# Reviewing nanobody swaps against an HNH domain-containing protein

A tyrosine set between two closely spaced cysteines was the landmark of this site on the target, an HNH domain-containing protein. Around it lay a helical surface, an aspartate-rich loop and a second loop bearing lysine and methionine.

Target sequence: MTFRNKKLLDIARGQACVMCGNQDDTVVAAHSNLLEHGKGRGLKAHDGMHAWLCYVCHTEYDQGNKMDKAERREYILTAICKTYMELWNKELIGVK

Starting nanobody: QVQLQESGGGLVQAGGSLRLSCAASGSTSSIVASGWYRQAPGKEREFVAAILDSGDTKYADSVKGRFTISRDNAKNTVYLQMNSLKPEDTAVYYCAVYVYRRYMIIYWGQGTQVTVSS

Predicted complex (target, then binder):
């Protein structure tokens, strides 16, 4: 069962992109494309497996041709970890 | 490693047009996207438009239908055609390029003033 939480994803608006640092109006919650994060045909990964990415950084991950598979994997794993750290540090998530 | 030179700003009456240019030099082969941002006095810098290496574009809602971003790869130059200008478009416009080399790095131009009089 894939985790979905719209409120969690909406937090990304107004945040800085974790990969380039730019804070602009294009930053969204960009989902991982990794199968182990729940990605399938027409199915997005687990909503917890997202990163705050601006339009450019998001599209380069999804559709860019500058990264091989290993680089793309490291890119999104790094971005997810940075996003998780920001969510926790900003007290935007917690343990019940 | 990338140097940017903007040009084309100036003073224009409302309803008029300007075309901004941004020429990139240096290590340009790793540029994956180019864009324009603007900053009005007392406000934060805001996104205007971007164009990806693929040719895909994105625009801020406030400029859709009025501004067009384009690129001339032979000249390593990105353009912003600004039509139907309004006083609220008054700002310093910054060219930006995104370079990917293990990390995403943004290089910024020095900015060019656009002033739209009513």
């Amino acid at each position: 069962m894939t985790f979905r939480n719209k409120k969690l994803l909406d937090i990304a608006r107004g945040q800085a992109c974790v990969m380039c640092g730019n804070q602009d109006d294009t930053v969204v919650a960009a989902h991982s494309n990794l199968l182990e994060h729940g990605k399938g045909r027409g199915l997005k990964a687990h909503d917890g497996m997202h990163a705050w990415l601006c339009y450019v950084c998001h599209t380069e991950y999804d559709q860019g041709n500058k990264m091989d598979k290993a680089e793309r994997r490291e890119y999104i794993l790094t971005a997810i970890c940075k996003t998780y750290m920001e969510l926790w540090n900003k007290e935007l998530i917690g343990v019940k | 490693q990338v140097q940017l030179q903007e040009s084309g700003g100036g003073l224009v009456q409302a309803g008029g047009s300007l075309r901004l240019s941004c020429a990139a030099s240096g290590s340009t082969s790793s540029i994956v996207a180019s864009g324009w941002y603007r900053q009005a006095p007392g406000k934060e810098r805001e996104f205007v438009a971007a164009i990806l290496d693929s040719g895909d574009t994105k625009y801020a809602d406030s400029v859709k239908g009025r501004f067009t971003i384009s690129r001339d790869n032979a000249k390593n130059t990105v353009y912003l055609q600004m039509n139907s200008l309004k006083p609220e478009d008054t700002a310093v416009y910054y060219c930006a390029v995104y370079v990917y080399r293990r990390y995403m790095i943004i290089y910024w131009g020095q900015g060019t003033q656009v002033t739209v009089s009513s």

All structures and effects on binding were computed predictions, and none was measured. Every swap was made in the binder, and numbering runs sequentially along each chain, without an antibody scheme.

## Trial 1: positions 32, 98 and 100

Swapping valine 32 to proline, tyrosine 98 to lysine and tyrosine 100 to arginine gave a far poorer predicted binder than the start. Val32 in CDR1 had rested on the target's Glu60 and Lys66, while the two CDR3 tyrosines reached target residues including Val56 and Met67. The variant could not be placed reliably, leaving the cause open.

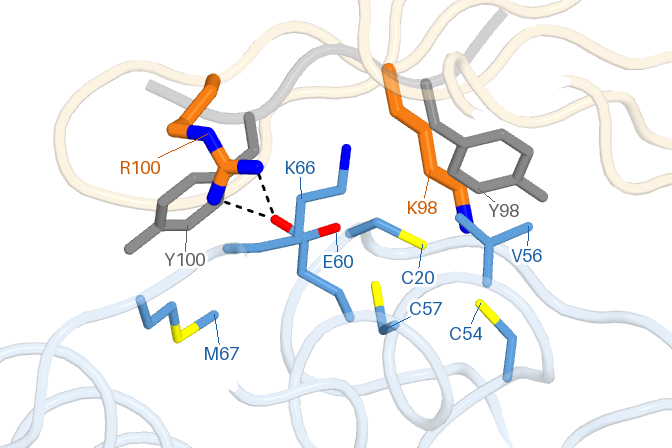
Tyrosine 98 to lysine and tyrosine 100 to arginine near target Val56, Glu60 and Lys66, with old side chains gray, new ones orange and target residues blue. These views use one predicted model apiece and draw its polar contacts as dashes; the text counts only contacts that most of the models share.

## Trial 2: positions 29, 100 and 106

Predicted affinity fell with serine 29 to threonine, tyrosine 100 to arginine and isoleucine 106 to proline. In CDR3, Arg100 formed a salt bridge with target Glu60 but left target Tyr75, and Pro106 lost target Asn22. Thr29 in CDR1 made no lasting contact. The new charge pairing apparently could not repay the lost packing.

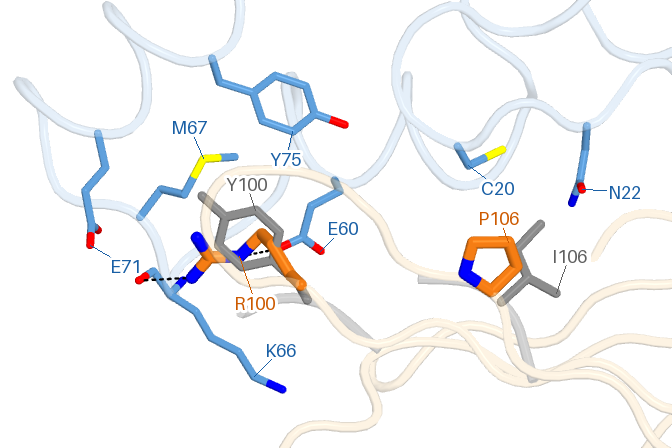
Tyrosine 100 to arginine and isoleucine 106 to proline, with target Cys20, Asn22, Glu60 and Tyr75.

## Trial 3: positions 57, 98 and 100

Threonine 57 to histidine, tyrosine 98 to methionine and tyrosine 100 to lysine were together expected to reduce affinity. His57 in CDR2 gained a backbone hydrogen bond to target Tyr55, but Met98 lost the bond to target Asn22. Lys100 no longer touched target Lys66, perhaps because like charges repel.

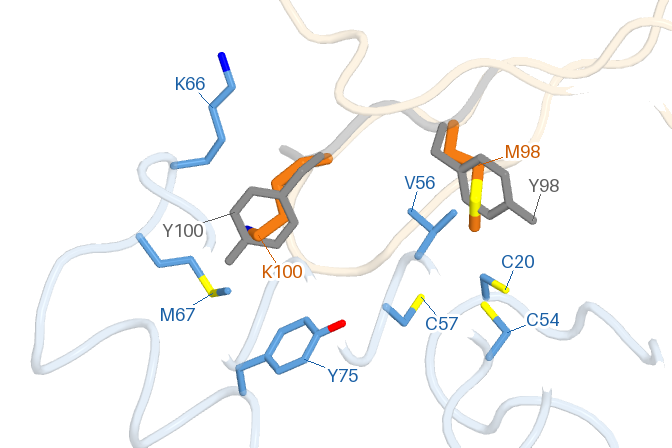
Tyrosine 98 to methionine and tyrosine 100 to lysine, with target Val56, Lys66 and Tyr75.

## Trial 4: position 98

Tyrosine 98 to histidine made a better predicted binder, which became the running best. This CDR3 residue gave up its hydrogen bond to target Asn22, stayed against target Val56 and picked up target Cys20. The smaller ring probably fitted this largely nonpolar spot well enough to outweigh the bond.

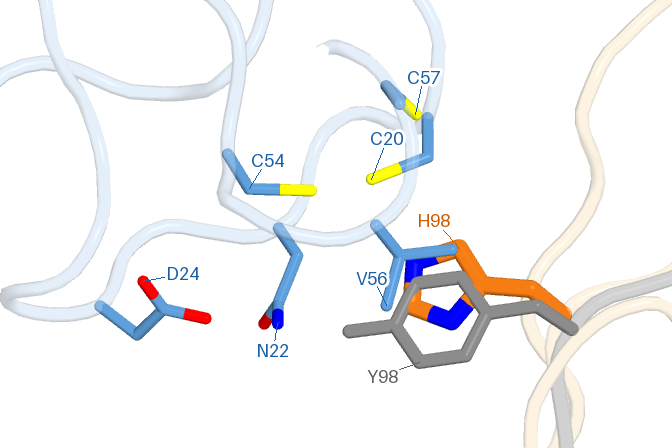
Tyrosine 98 to histidine, with target Cys20, Asn22 and Val56.

## Trial 5: positions 33 and 58

Alanine 33 to phenylalanine with lysine 58 to glutamine was predicted to be strongly deleterious. Ala33 in CDR1 had sat against target Val56, and Lys58 in CDR2 against target Tyr55. No dependable complex emerged. A phenyl ring may have been too large for the space a methyl group filled.

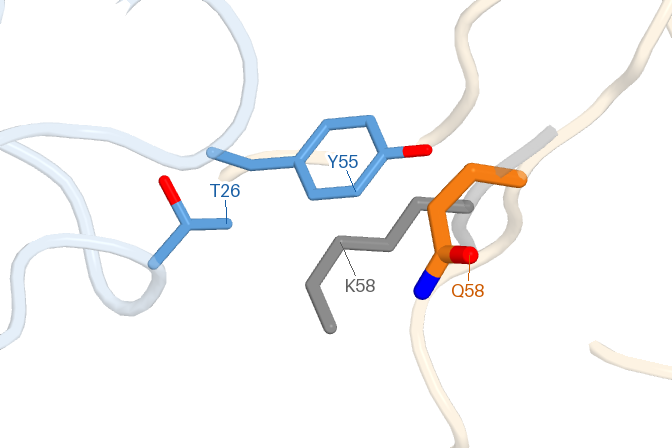
Lysine 58 to glutamine, with target Thr26 and Tyr55.

## Trial 6: positions 50, 52 and 100

Alanine 50 to phenylalanine, leucine 52 to methionine and tyrosine 100 to asparagine lowered predicted affinity. In CDR2, Phe50 met target Val56 and Met52 preserved leucine's contacts. Asn100 traded packing on the target's Lys66, Met67 and Tyr75 for a hydrogen bond to its Glu60, plausibly a poor exchange.

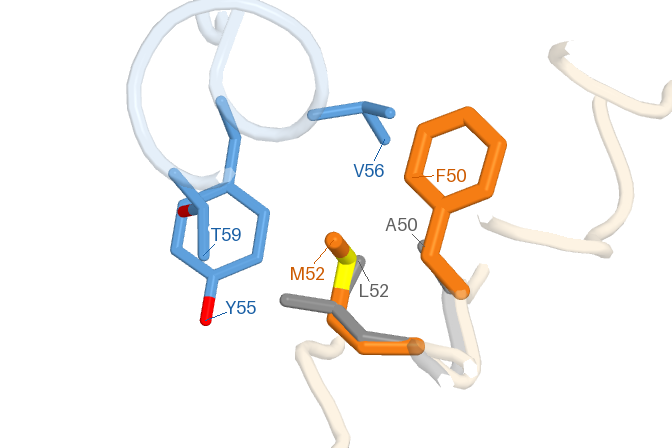
Leucine 52 to methionine and alanine 50 to phenylalanine, with target Tyr55, Val56 and Thr59.

## Trial 7: positions 53, 57 and 98

Aspartate 53 to serine, threonine 57 to tyrosine and histidine 98 to asparagine yielded a poorer predicted binder. In CDR2, residue 53 still only grazed target Lys66, and Tyr57 added a backbone hydrogen bond to target Tyr55. Binder Asn98 lost target Cys20, which may have undone histidine's advantage.

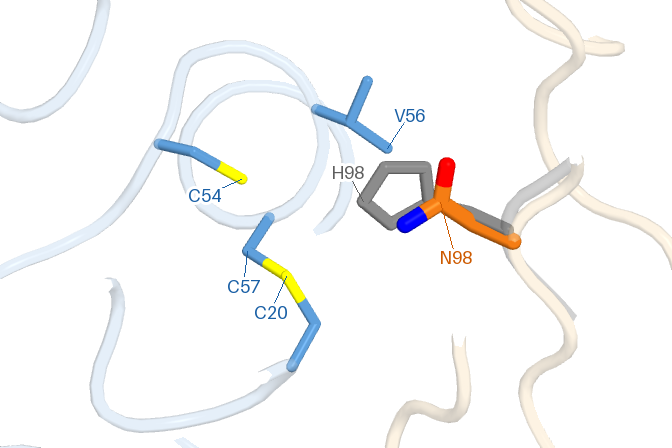
Histidine 98 to asparagine, with target Cys20 and Val56.

## Trial 8: positions 52 and 100

With leucine 52 to phenylalanine and tyrosine 100 to tryptophan, predicted affinity rose, and both swaps joined the running best. Phe52 covered the target's Tyr55, Val56 and Thr59, as leucine had. Trp100 kept the target's Lys66, Met67 and Tyr75 and also reached its Glu71. The broad rings probably buried more surface, though neither was tested alone. The gain came even as framework Tyr37 lost its hydrogen bonds to target Asn22 and Asp24.

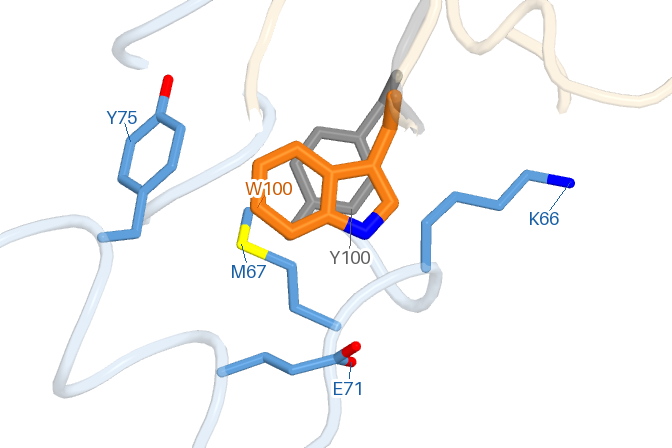
Tyrosine 100 to tryptophan, with target Lys66, Met67, Glu71 and Tyr75.

## Trial 9: positions 52, 98 and 100

Phenylalanine 52 to proline, histidine 98 to valine and tryptophan 100 to glutamate were expected to reduce affinity sharply. The binder's placement became uncertain. Removing these aromatic rings presumably stripped away much of its packing, and glutamate may also have been repelled by the target's Glu60 and Glu71.

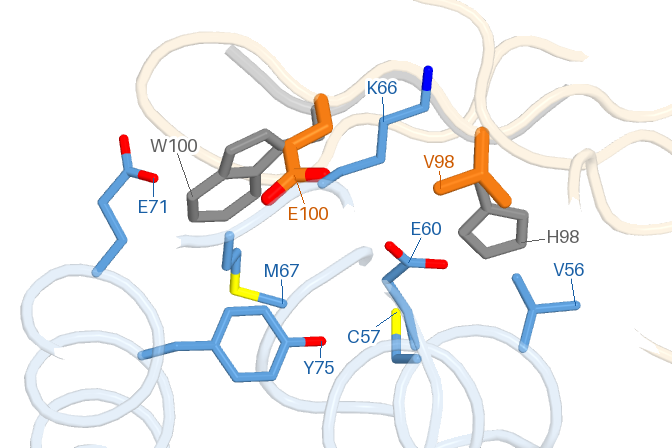
Tryptophan 100 to glutamate and histidine 98 to valine, laid onto the earlier design's pose, with target Val56, Glu60 and Glu71.

## Trial 10: positions 52, 98 and 106

Phenylalanine 52 to methionine, histidine 98 to tyrosine and isoleucine 106 to leucine were predicted to be deleterious. Met52 extended to target Glu60 and Tyr98 regained the bond to target Asn22, while Leu106 left target Cys20. Framework Arg45 also lost its bond to target Asn22. These mixed changes singled out no cause.

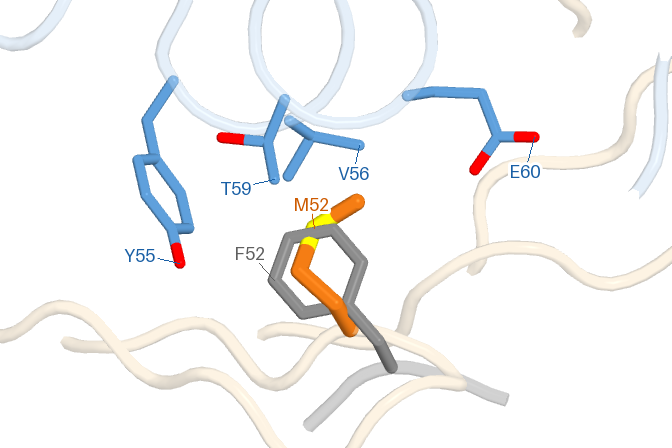
Phenylalanine 52 to methionine, with target Tyr55, Val56, Thr59 and Glu60.

## Trial 11: positions 50 and 98

Alanine 50 to methionine plus histidine 98 to tyrosine produced a much poorer predicted binder. Met50 pressed on target Val56, which alanine had only brushed, and Tyr98 exchanged target Cys20 for the bond to target Asn22. The binder's Val32 and Asp53 lost packing on target Glu60 and Lys66, respectively, suggesting that extra bulk at the center disturbed the edge.

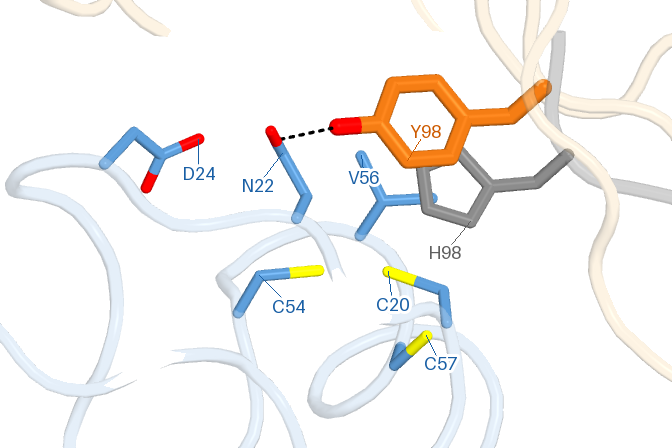
Histidine 98 to tyrosine, with target Cys20, Asn22 and Val56.

## Trial 12: positions 52 and 53

After phenylalanine 52 to glycine and aspartate 53 to glutamate, predicted affinity fell steeply. Glu53 preserved the salt bridge with target Lys66, whereas Gly52 had no side chain to cover the target's Tyr55, Val56 and Thr59. The missing ring was the likelier cause.

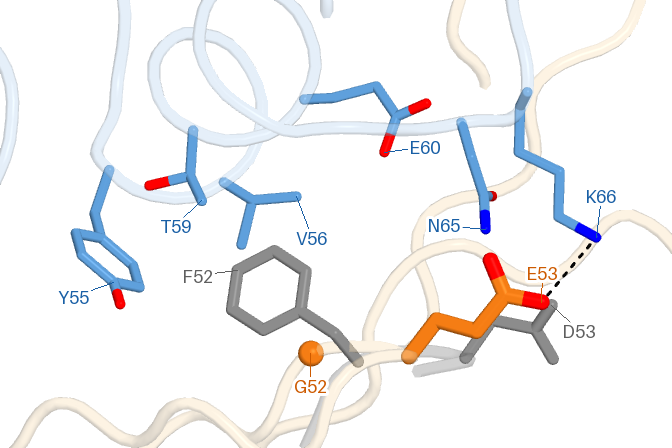
Aspartate 53 to glutamate and phenylalanine 52 to glycine, with target Tyr55, Thr59 and Lys66.

## Trial 13: positions 52 and 104

Phenylalanine 52 to leucine with methionine 104 to isoleucine was expected to reduce affinity greatly. The binder shifted, and Leu52 missed target Val56. In CDR3, Ile104 touched the target's Cys20 and Cys57 but lost its Met19, Glu60 and Tyr75. A short, branched side chain probably could not match methionine's reach.

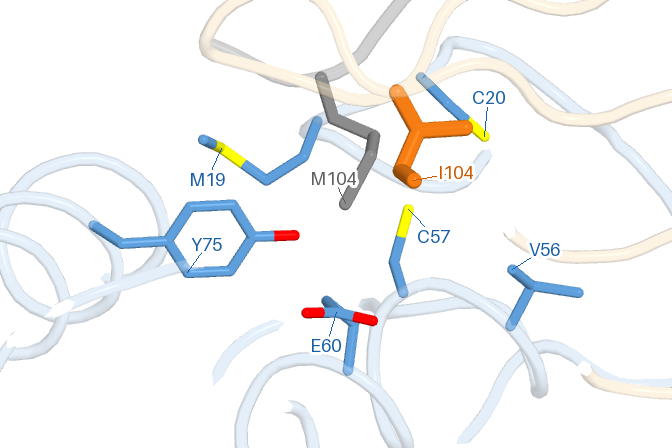
Methionine 104 to isoleucine, with target Met19, Cys57, Glu60 and Tyr75.

## Trial 14: positions 33 and 106

Alanine 33 to serine and isoleucine 106 to valine gave a poorer predicted binder. Ser33 still met target Val56, while the shorter Val106 kept target Cys20 but lost target Asn22. Either that loss or a hydroxyl beside a nonpolar surface could have been responsible.

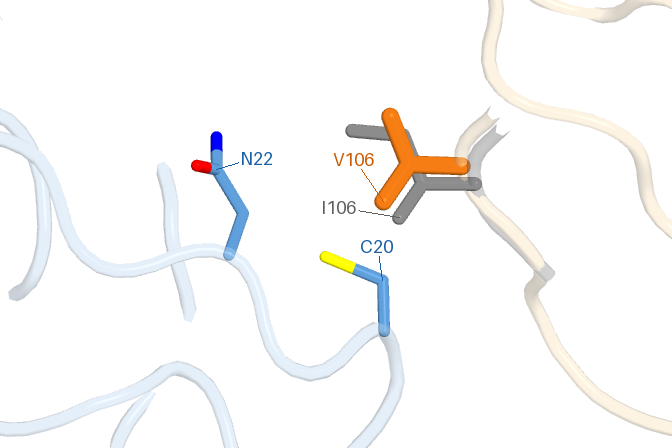
Isoleucine 106 to valine, with target Cys20 and Asn22.

## Trial 15: position 106

Isoleucine 106 to phenylalanine alone was predicted to be deleterious. The ring retained the target's Cys20 and Asn22, but framework Trp108 lost its contact with that asparagine, possibly through crowding.

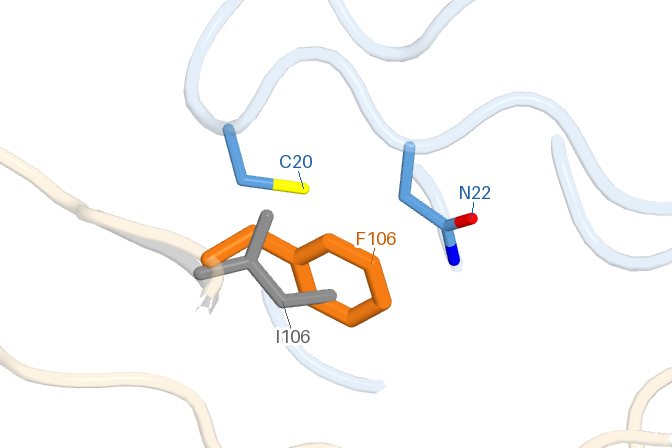
Isoleucine 106 to phenylalanine, with target Cys20 and Asn22.

## Trial 16: positions 57, 103 and 105

Threonine 57 to methionine, tyrosine 103 to isoleucine and isoleucine 105 to arginine were expected to enhance affinity, and all entered the running best. None of these CDR2 and CDR3 positions touched the target consistently, before or after. Framework Glu44 gained packing on target Asp24, but the contacts did not explain the improvement.

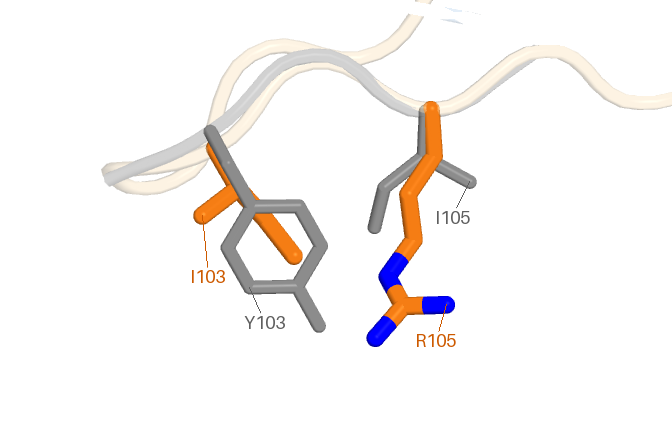
Isoleucine 105 to arginine and tyrosine 103 to isoleucine, with no target residue close enough to draw.

## Trial 17: positions 32, 58 and 98

Valine 32 to asparagine, lysine 58 to glutamate and histidine 98 to glutamate sent predicted affinity far down. The old residues had packed against the target's Glu60 and Lys66, its Tyr55, and its Cys20 and Val56, respectively. No trustworthy arrangement was found, perhaps because the added negative charge suited this acidic site poorly.

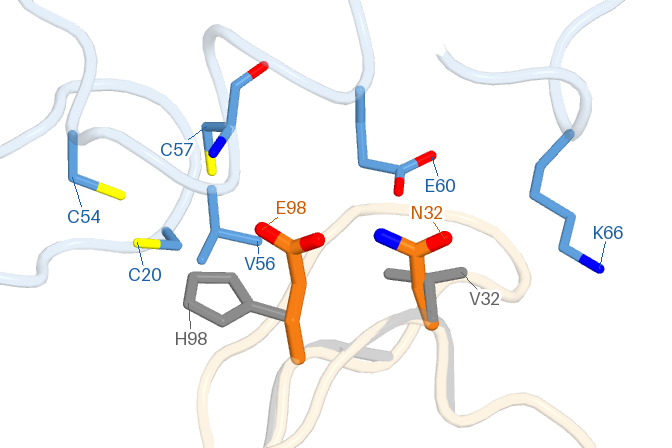
Histidine 98 to glutamate and valine 32 to asparagine, laid onto the earlier design's pose, with target Cys20, Val56, Glu60 and Lys66.

## The best design and what the predictions favored

The design from trial 16 was the overall best, and a far better predicted binder than the start. It differed by Phe52, Met57, His98, Trp100, Ile103 and Arg105, and its interface was modelled with confidence.

Final nanobody: QVQLQESGGGLVQAGGSLRLSCAASGSTSSIVASGWYRQAPGKEREFVAAIFDSGDMKYADSVKGRFTISRDNAKNTVYLQMNSLKPEDTAVYYCAVHVWRRIMRIYWGQGTQVTVSS

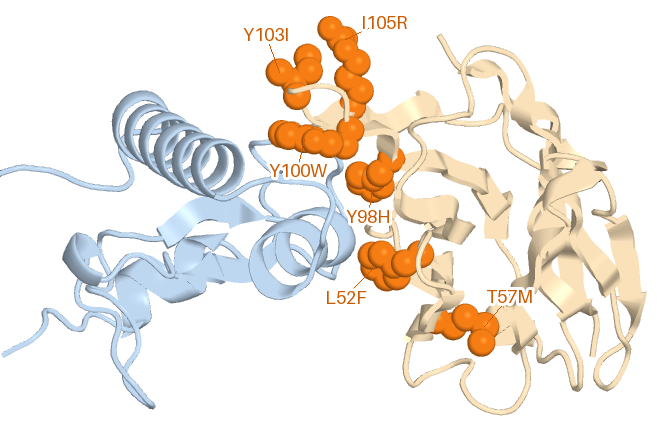
The whole final complex, with the target pale blue, the binder pale orange and side chains that differ from the start as orange spheres.

The predictions favored well-fitted rings on the binder: phenylalanine at 52 over target Tyr55, Val56 and Thr59, compact histidine at 98 against target Cys20 and Val56, and tryptophan at 100 against target Lys66, Met67, Glu71 and Tyr75. Only histidine's benefit was isolated. Around these, they favored keeping the binder's nonpolar Val32, small Ala33 and Ala50, flexible Met104 and medium-sized Ile106. Binder Asp53 paired with target Lys66, binder Lys58 lay on target Tyr55, and framework residues 44 to 47 lined the target's aspartate-rich loop.

Judging mostly from combined swaps, the predictions argued against bulk at binder positions 33 and 50, charge at 98 or 100, removing the ring at 52, and trading packing for an extra hydrogen bond or salt bridge.